# Mutating a nanobody against ComA operon protein 2

The target is the bacterial ComA operon protein 2.

Target sequence: MTHLLETFEMSIDHQEDGLVVISMPVTDKVKQPFGYLHGGASIALGETACSLGSANLIDTTKFIPLGLEMNANHIHSAKDGRVTATAEIIHQGKSTHVWDIKIKNDKEQLITVMRGTVAIKPLK

Starting nanobody, numbered sequentially like the target: QVQLVESGGGLVQAEGSLRLSCLVSGDVDDDVILGWYRQAPGKQREFVARISWSGRLRYADSVRGRFTISKDNSKKTLYLQMGSLQPEDTAVYYCRLITYSKYWGQGTQVTVSS

A model of the two together, with the target as the first chain:
């Protein structure tokens, strides 16, 4: 089974408590019809970063992290190279985590700013 | 090009203090996360402390209350004030520019004797 992280060729570059760095190449699979990185693909990268970050902070034998809300402002476009999302947790509640996310290109230009809310739901 | 140069390590008695510095040179914006990590002989490198772009601080449980991370943007320098040092804090200490995951300094040795 192929999942989105594999399809988008996402790479987890760094993980520690409350911090995830994840990147992906700007391939044709993540472009909108005019050849620029699709804003939705950027949001998918950011959501992946904070969902993974929340998974690292909880007991995944008892809970599952699920994206609840992602807010994004797209600042600059990208056509090639890699884009990197850095997600840092700003609130770790019992049932919700809130993440601050910045996505940058290889030149450290800001592509997207995001805030992500992840719901922490019981498995059983 | 980004370079990270640690300094301030040395030999210190238990319960003593040291301040580590990390000079960040090159074309680096303020929108980065900086951190301190350490590696004791025979162990994996471990997280010590970080400071986010918003100024939020995080510490490993083993150092909370004893170590303080800070930065001075005008001097482009990251600091780690280490107090109440114990032999278990003996390690090579590294600074890292986390949003540039490729960049580590060469490290500075801290040795705490009993």

All structures and binding effects described here were predicted, not measured.

## Candidate 1

The starting nanobody was the first template, the design to beat. Its CDR1 received two mutations, Asp31 to Glu and Ile33 to Gly. Asp31 formed salt bridges with target Lys102 and Lys104, while Ile33 lay against target Leu19.

This candidate came out far behind in the prediction, with no reliable docking. Glycine removes a hydrophobic side chain, and the longer glutamate may have misplaced the charge.

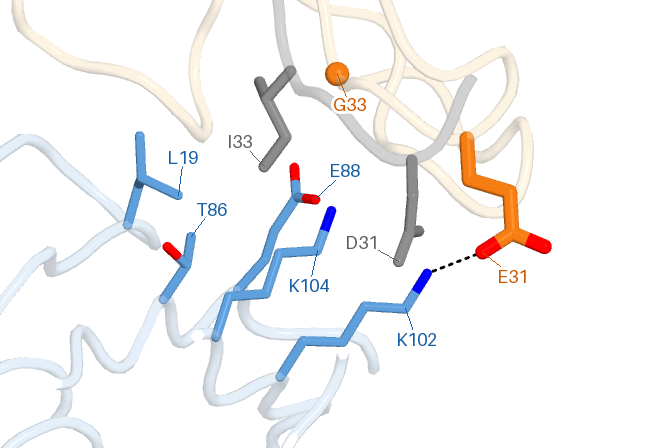
Asp31 to Glu and Ile33 to Gly near target Leu19, Lys102 and Lys104, with old side chains gray, new ones orange and target residues blue. These views use one predicted model apiece and draw its polar contacts as dashes; the text goes by what most predictions agree on, which may be fewer bonds.

## Candidate 2

Asp31, the partner of those lysines, went to Phe, and CDR3 Tyr100, which had no stable contact, to Trp.

By the model, binding was much less likely. The placement was uncertain, leaving the lost charge and added bulk both suspect.

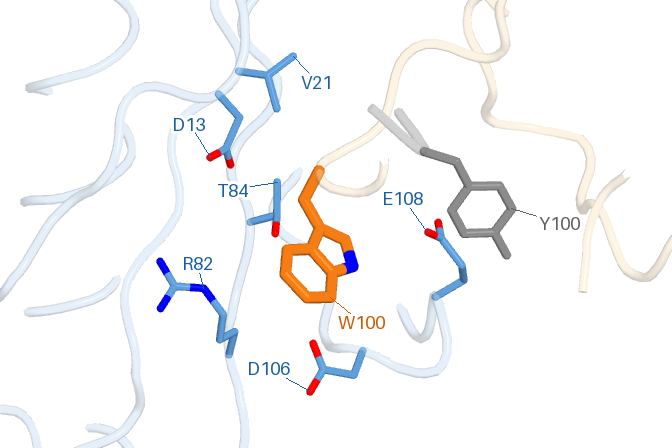
Tyr100 to Trp, overlaid on the template's pose near target Thr84, Asp106 and Glu108.

## Candidate 3

Tyr100 to Ile came with Arg56 to Thr and Arg58 to Lys in CDR2. Arg56 packed against target Ile90 and hydrogen-bonded to its backbone; Arg58 grazed target Asp17.

Predicted affinity was essentially unchanged. Ile100 settled against target Thr84, Lys104, Asp106 and Glu108, but neither new CDR2 residue held a contact. Gains and losses may have cancelled.

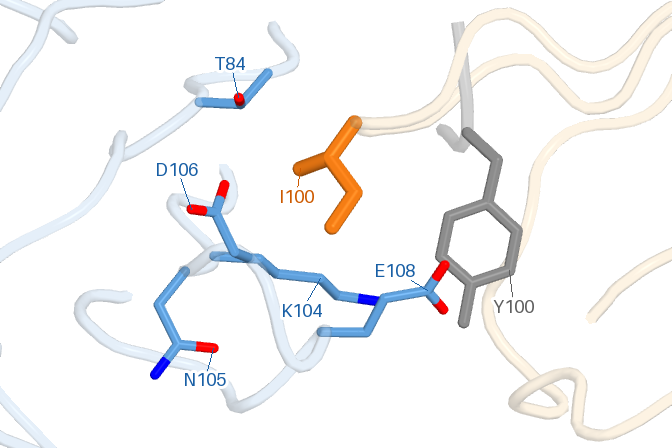
Tyr100 to Ile beside target Thr84, Lys104, Asp106 and Glu108.

## Candidate 4

CDR2 Ser52, hydrogen-bonded to target Glu88, was mutated to Asn, and the unengaged Tyr100 to Ala.

The pair was expected to enhance affinity and became the template. Asn52 kept the bond and added packing on Glu88, while Ala100 met target Asp13 and Thr84, although Ile33 left target Leu19. A smaller residue may have let CDR3 sit closer.

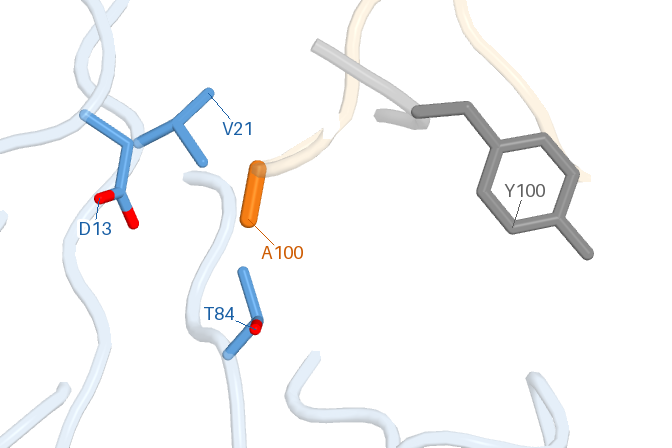
Tyr100 to Ala beside target Asp13, Val21 and Thr84.

## Candidate 5

Asn52 to Tyr altered the partner of target Glu88. In CDR3, Ile98 to Val shortened a residue resting on target His14 and Leu19, and Thr99 to Asp replaced one brushing target Val21 and Glu108.

The prediction put this variant far behind, without a dependable pose. Tyrosine may have crowded Glu88, or Glu108 may have repelled the aspartate.

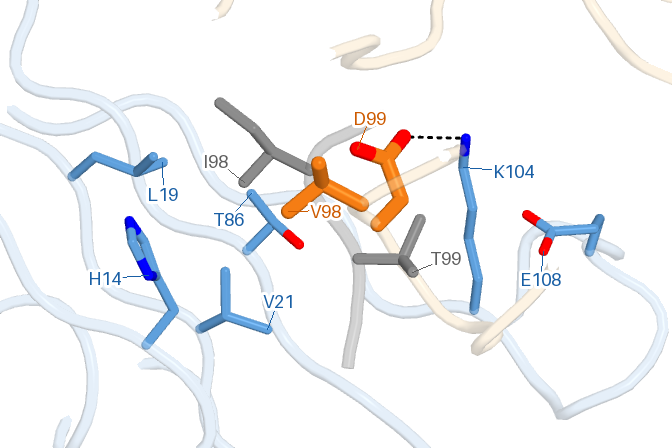
Ile98 to Val and Thr99 to Asp near target His14, Leu19, Val21 and Glu108.

## Candidate 6

Asp31, salt-bridged to target Lys102, went to Phe, and Asn52, bonded to target Glu88, to Asp.

These mutations were expected to reduce affinity. Phe31 gave up the salt bridge but packed on target Lys102 and Leu110. Asp52 lost the hydrogen bond and put a negative charge beside Glu88, a likely source of repulsion.

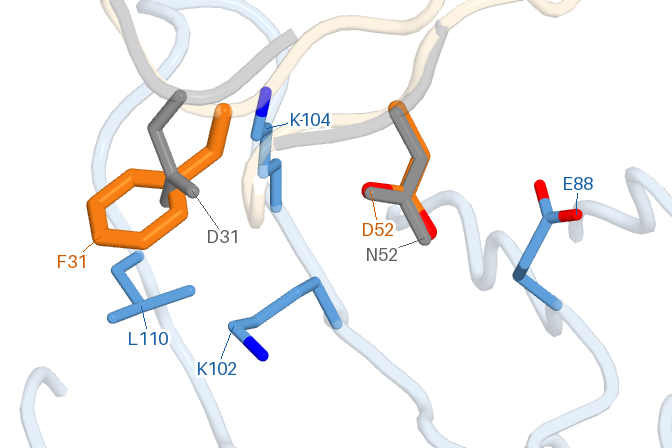
Asp31 to Phe and Asn52 to Asp with target Glu88, Lys102, Lys104 and Leu110.

## Candidate 7

CDR2 received Arg50 to Ser and Trp53 to Val. Arg50 bridged target Glu16 and Glu88 and bonded to the Asp17 and Gly18 backbone. Trp53 covered target Thr86, Asp100 and Lys102.

The model rated binding far less likely and found no convincing pose. Such short replacements probably could not reach the same partners.

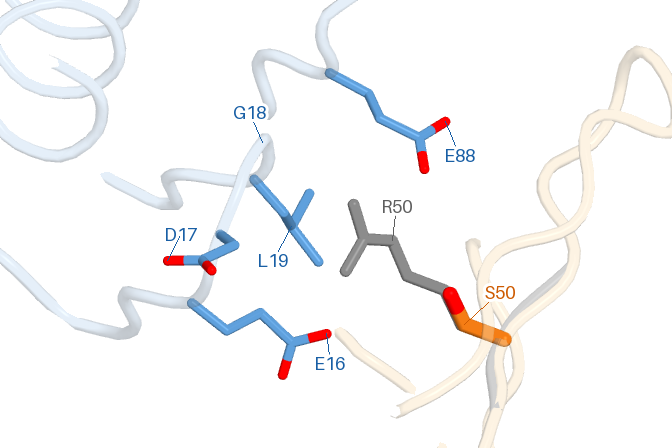
Arg50 to Ser, overlaid on the template's pose near target Glu16, Asp17, Gly18 and Glu88.

## Candidate 8

Asp31 to Phe again removed the salt bridge to target Lys102, this time alongside Thr99 to Ser, at a position only skimming target Val21 and Glu108.

The candidate came out ahead in the prediction and was carried forward. Phe31 packed as in candidate 6, and Ser99 hydrogen-bonded to target Lys104 and Glu108. The backbones of Ala100 and Ser101 also bonded to Glu108, while Ile33 regained target Leu19 and Ile98 loosened from it. The new CDR3 network plausibly helped, though neither mutation was tested alone.

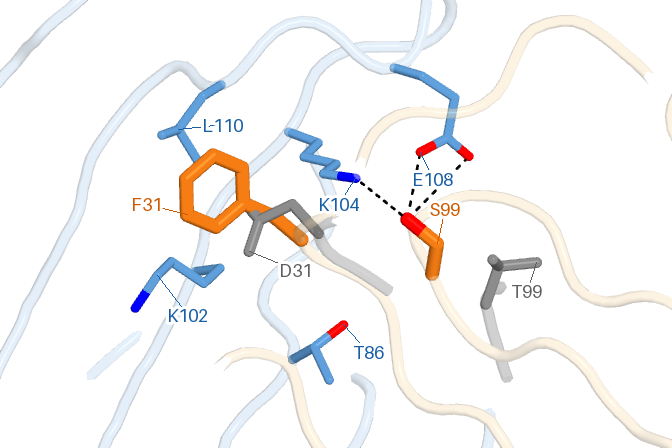
Asp31 to Phe and Thr99 to Ser among target Lys102, Lys104, Glu108 and Leu110.

## Candidate 9

The mutations were Ser54 to Asp, Arg58 to Tyr and Ile98 to Val. Ser54 sat at the edge of target Asp100, Arg58 leaned on target Asp17, and Ile98 lightly touched target His14, Leu19 and Val21.

A large reduction in affinity was expected. Tyr58 bonded to the backbone of target Ile89 and Val98 packed on His14 and Leu19, but Asp54 found no partner. CDR3 lost its bonds from Ser99 to target Lys104 and Ala100 to target Glu108. Those losses, or added negative charge near acidic residues, may have outweighed the gains.

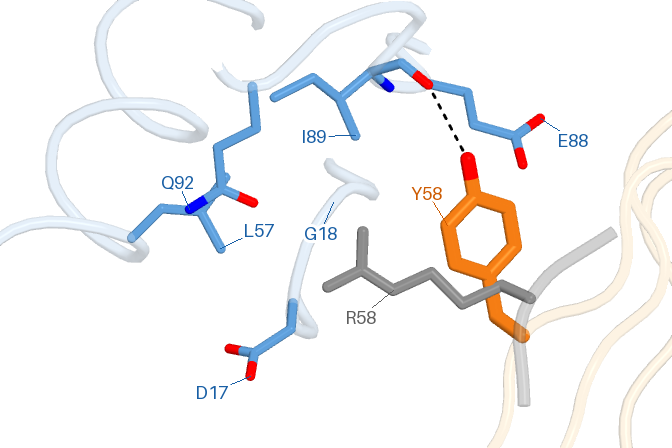
Arg58 to Tyr near target Asp17, Ile89 and Gln92.

## Candidate 10

CDR1 Asp29, salt-bridged to target Lys104, went to Leu, and Arg58, against target Asp17, to Lys. The nanobody's own Lys102, in marginal contact with target Asp13, His14 and Val21, went to Ser.

By the model, this design was more likely to bind, making it the template. Leu29 packed on target Glu108, and the Asp30 backbone bonded to target Lys104. Arg96 regained packing on target His14, while Lys58 and Ser102 made little or no contact. A closer CDR1 fit may have repaid the lost salt bridge.

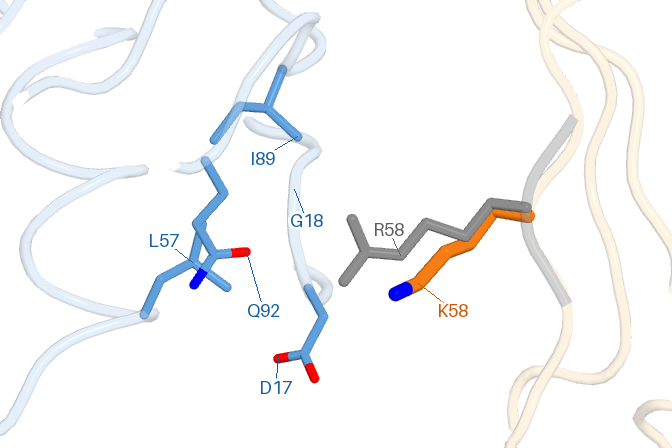
Arg58 to Lys near target Asp17, Gly18 and Ile89.

## Candidate 11

CDR3 received Arg96 to Lys and Ser99 to Tyr. Arg96 hydrogen-bonded to target His14, and Ser99 to target Lys104 and Glu108.

This fell far behind in the prediction, with no settled pose. Lysine keeps arginine's charge but not its bonding geometry, and tyrosine may be too large for serine's place.

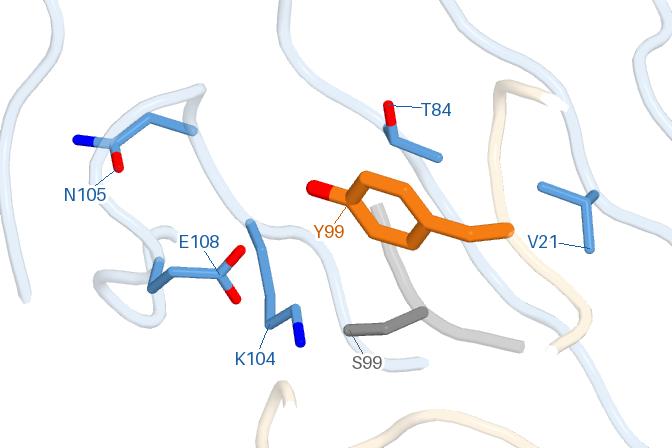
Ser99 to Tyr near target Val21, Lys104 and Glu108.

## Candidate 12

Asn52 to His, Arg56 to Tyr and Ser99 to Arg replaced residues bonded to target Glu88, Ile90 and the Lys104/Glu108 pair, respectively.

Modelled binding became much less likely, and no trustworthy complex emerged. Three polar contacts were disturbed together, so the cause remained unresolved.

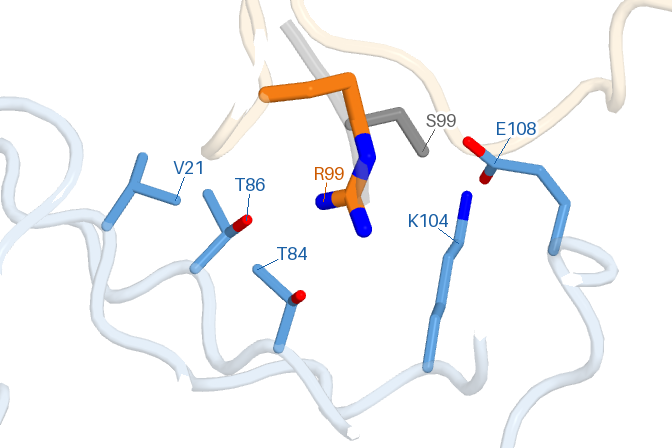
Ser99 to Arg, overlaid on the template's pose near target Thr84, Lys104 and Glu108.

## Candidate 13

Phe31, packed on target Lys102 and Leu110, reverted to Asp. Ala100, whose backbone bonded to target Glu108, went to Gln.

The changes were expected to reduce affinity sharply. Asp31 recovered its Lys102 salt bridge but lost Leu110. Gln100 reached target Thr84, Asp106 and Glu108, yet the backbone bonds from positions 100 and 101 to Glu108 disappeared. The new contacts apparently could not compensate.

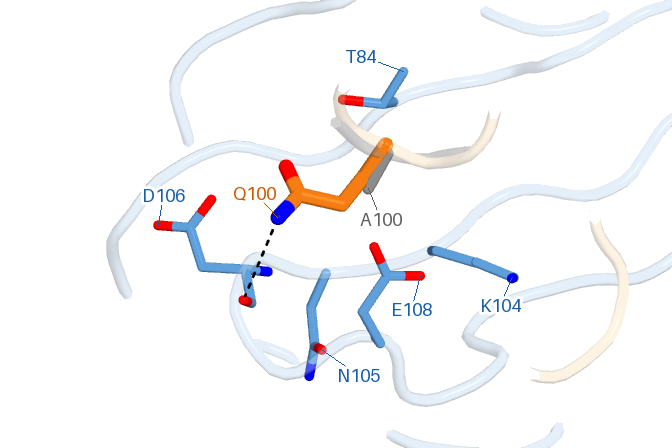
Ala100 to Gln beside target Thr84, Asp106 and Glu108.

## Candidate 14

Phe31 to Trp, Arg56 to Pro and Arg96 to Lys altered residues lying on target Lys102 and Leu110, Ile90, and His14, respectively.

The prediction left this candidate far behind and could not place it securely. Proline may have distorted CDR2, though the larger ring or the lysine could also be responsible.

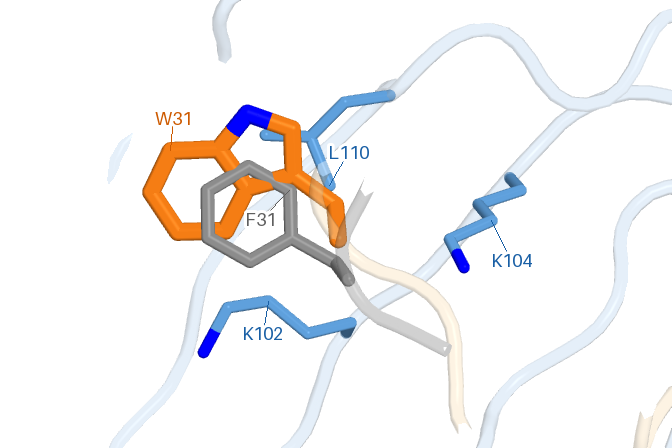
Phe31 to Trp near target Lys102, Lys104 and Leu110.

## Candidate 15

Lys58, scarcely touching target Asp17, went to Ile. Ser101, bonded through its backbone to target Glu108, went to Tyr.

Candidate and template were about level in the prediction, so the template stayed. Ile58 held no contact, while Tyr101 kept the backbone bond and added contacts with target Asp106 and Glu108. At target Glu88, Trp53 gained bonds as Arg50 and Asn52 lost theirs, suggesting an even exchange.

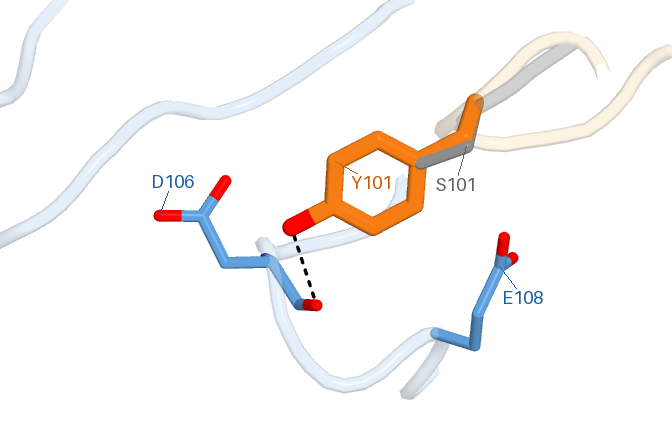
Ser101 to Tyr beside target Asp106 and Glu108.

## Candidate 16

Asn52, bonded to target Glu88, reverted to Ser, and CDR2 Leu57, which had no lasting contact, went to Thr.

Expected affinity hardly moved, and the template was kept. Ser52 preserved the hydrogen bond and Thr57 stayed unengaged, though Arg50 lost its Glu88 salt bridge. Either small, neutral donor seemed adequate at position 52, hinting that Ala100 mattered more in candidate 4.

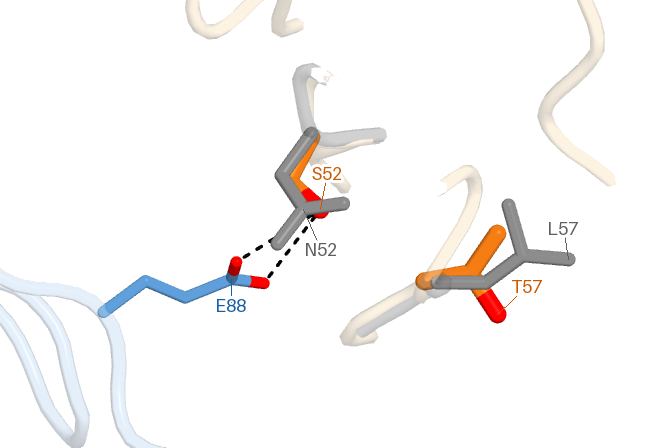
Asn52 to Ser and Leu57 to Thr, shown with target Glu88.

## Candidate 17

Leu29, resting on target Glu108, went to Tyr. Arg50, bridging target Glu16 and Glu88, went to Asn.

The model judged binding much less likely and gave no firm pose. As in candidate 7, losing Arg50's charge and reach was a plausible cause, but it was not isolated.

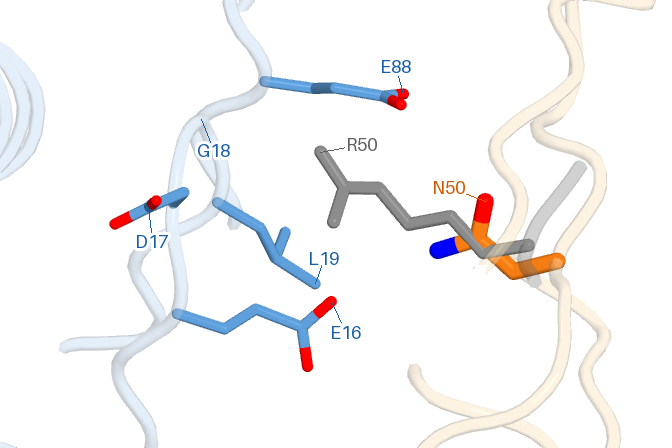
Arg50 to Asn near target Glu16, Asp17, Leu19 and Glu88.

## What the predictions favor

Candidate 10 was the best design, far ahead of the start in the prediction and with a confidently modelled interface. It carried Leu29, Phe31, Asn52, Lys58, Ser99, Ala100 and Ser102.

Final sequence: QVQLVESGGGLVQAEGSLRLSCLVSGDVLDFVILGWYRQAPGKQREFVARINWSGRLKYADSVRGRFTISKDNSKKTLYLQMGSLQPEDTAVYYCRLISASSYWGQGTQVTVSS

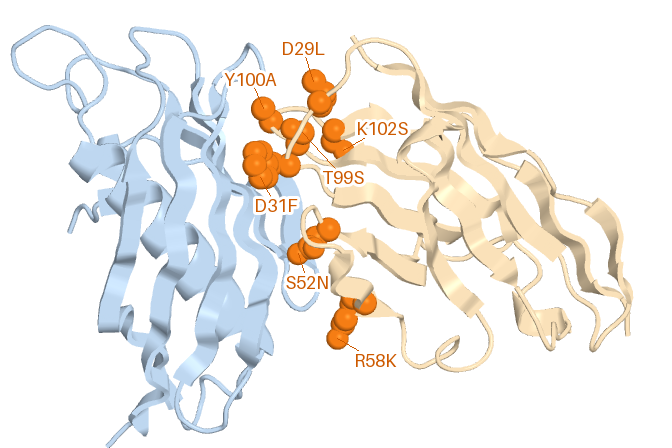
The final complex, with the target pale blue, the nanobody pale orange and side chains that differ from the start as orange spheres.

Against the target's acidic Glu16 and Glu88, the predictions favor a long, positive Arg50 and a small, neutral donor at position 52, with framework Tyr37 and Phe47 also meeting Glu16. They favor keeping the nanobody's Trp53 over target Thr86, Asp100 and Lys102, its Arg96 at target His14, and its Ile33 on target Leu19. Arg56 contacted target Ile90 but appeared replaceable in one combination.

Around target Lys102, Lys104, Glu108 and Leu110, the preferred arrangement combined hydrophobic Leu29 and Phe31 with small Ser99 and Ala100, whose loop bonded to Glu108 through its backbone. Nanobody positions 57, 58 and 101 tolerated some variation.

The predictions argue against shortening Arg50, placing acidic residues beside the target's own, or putting bulky side chains at positions 52 and 99. Because every candidate combined mutations, these preferences remain inferences.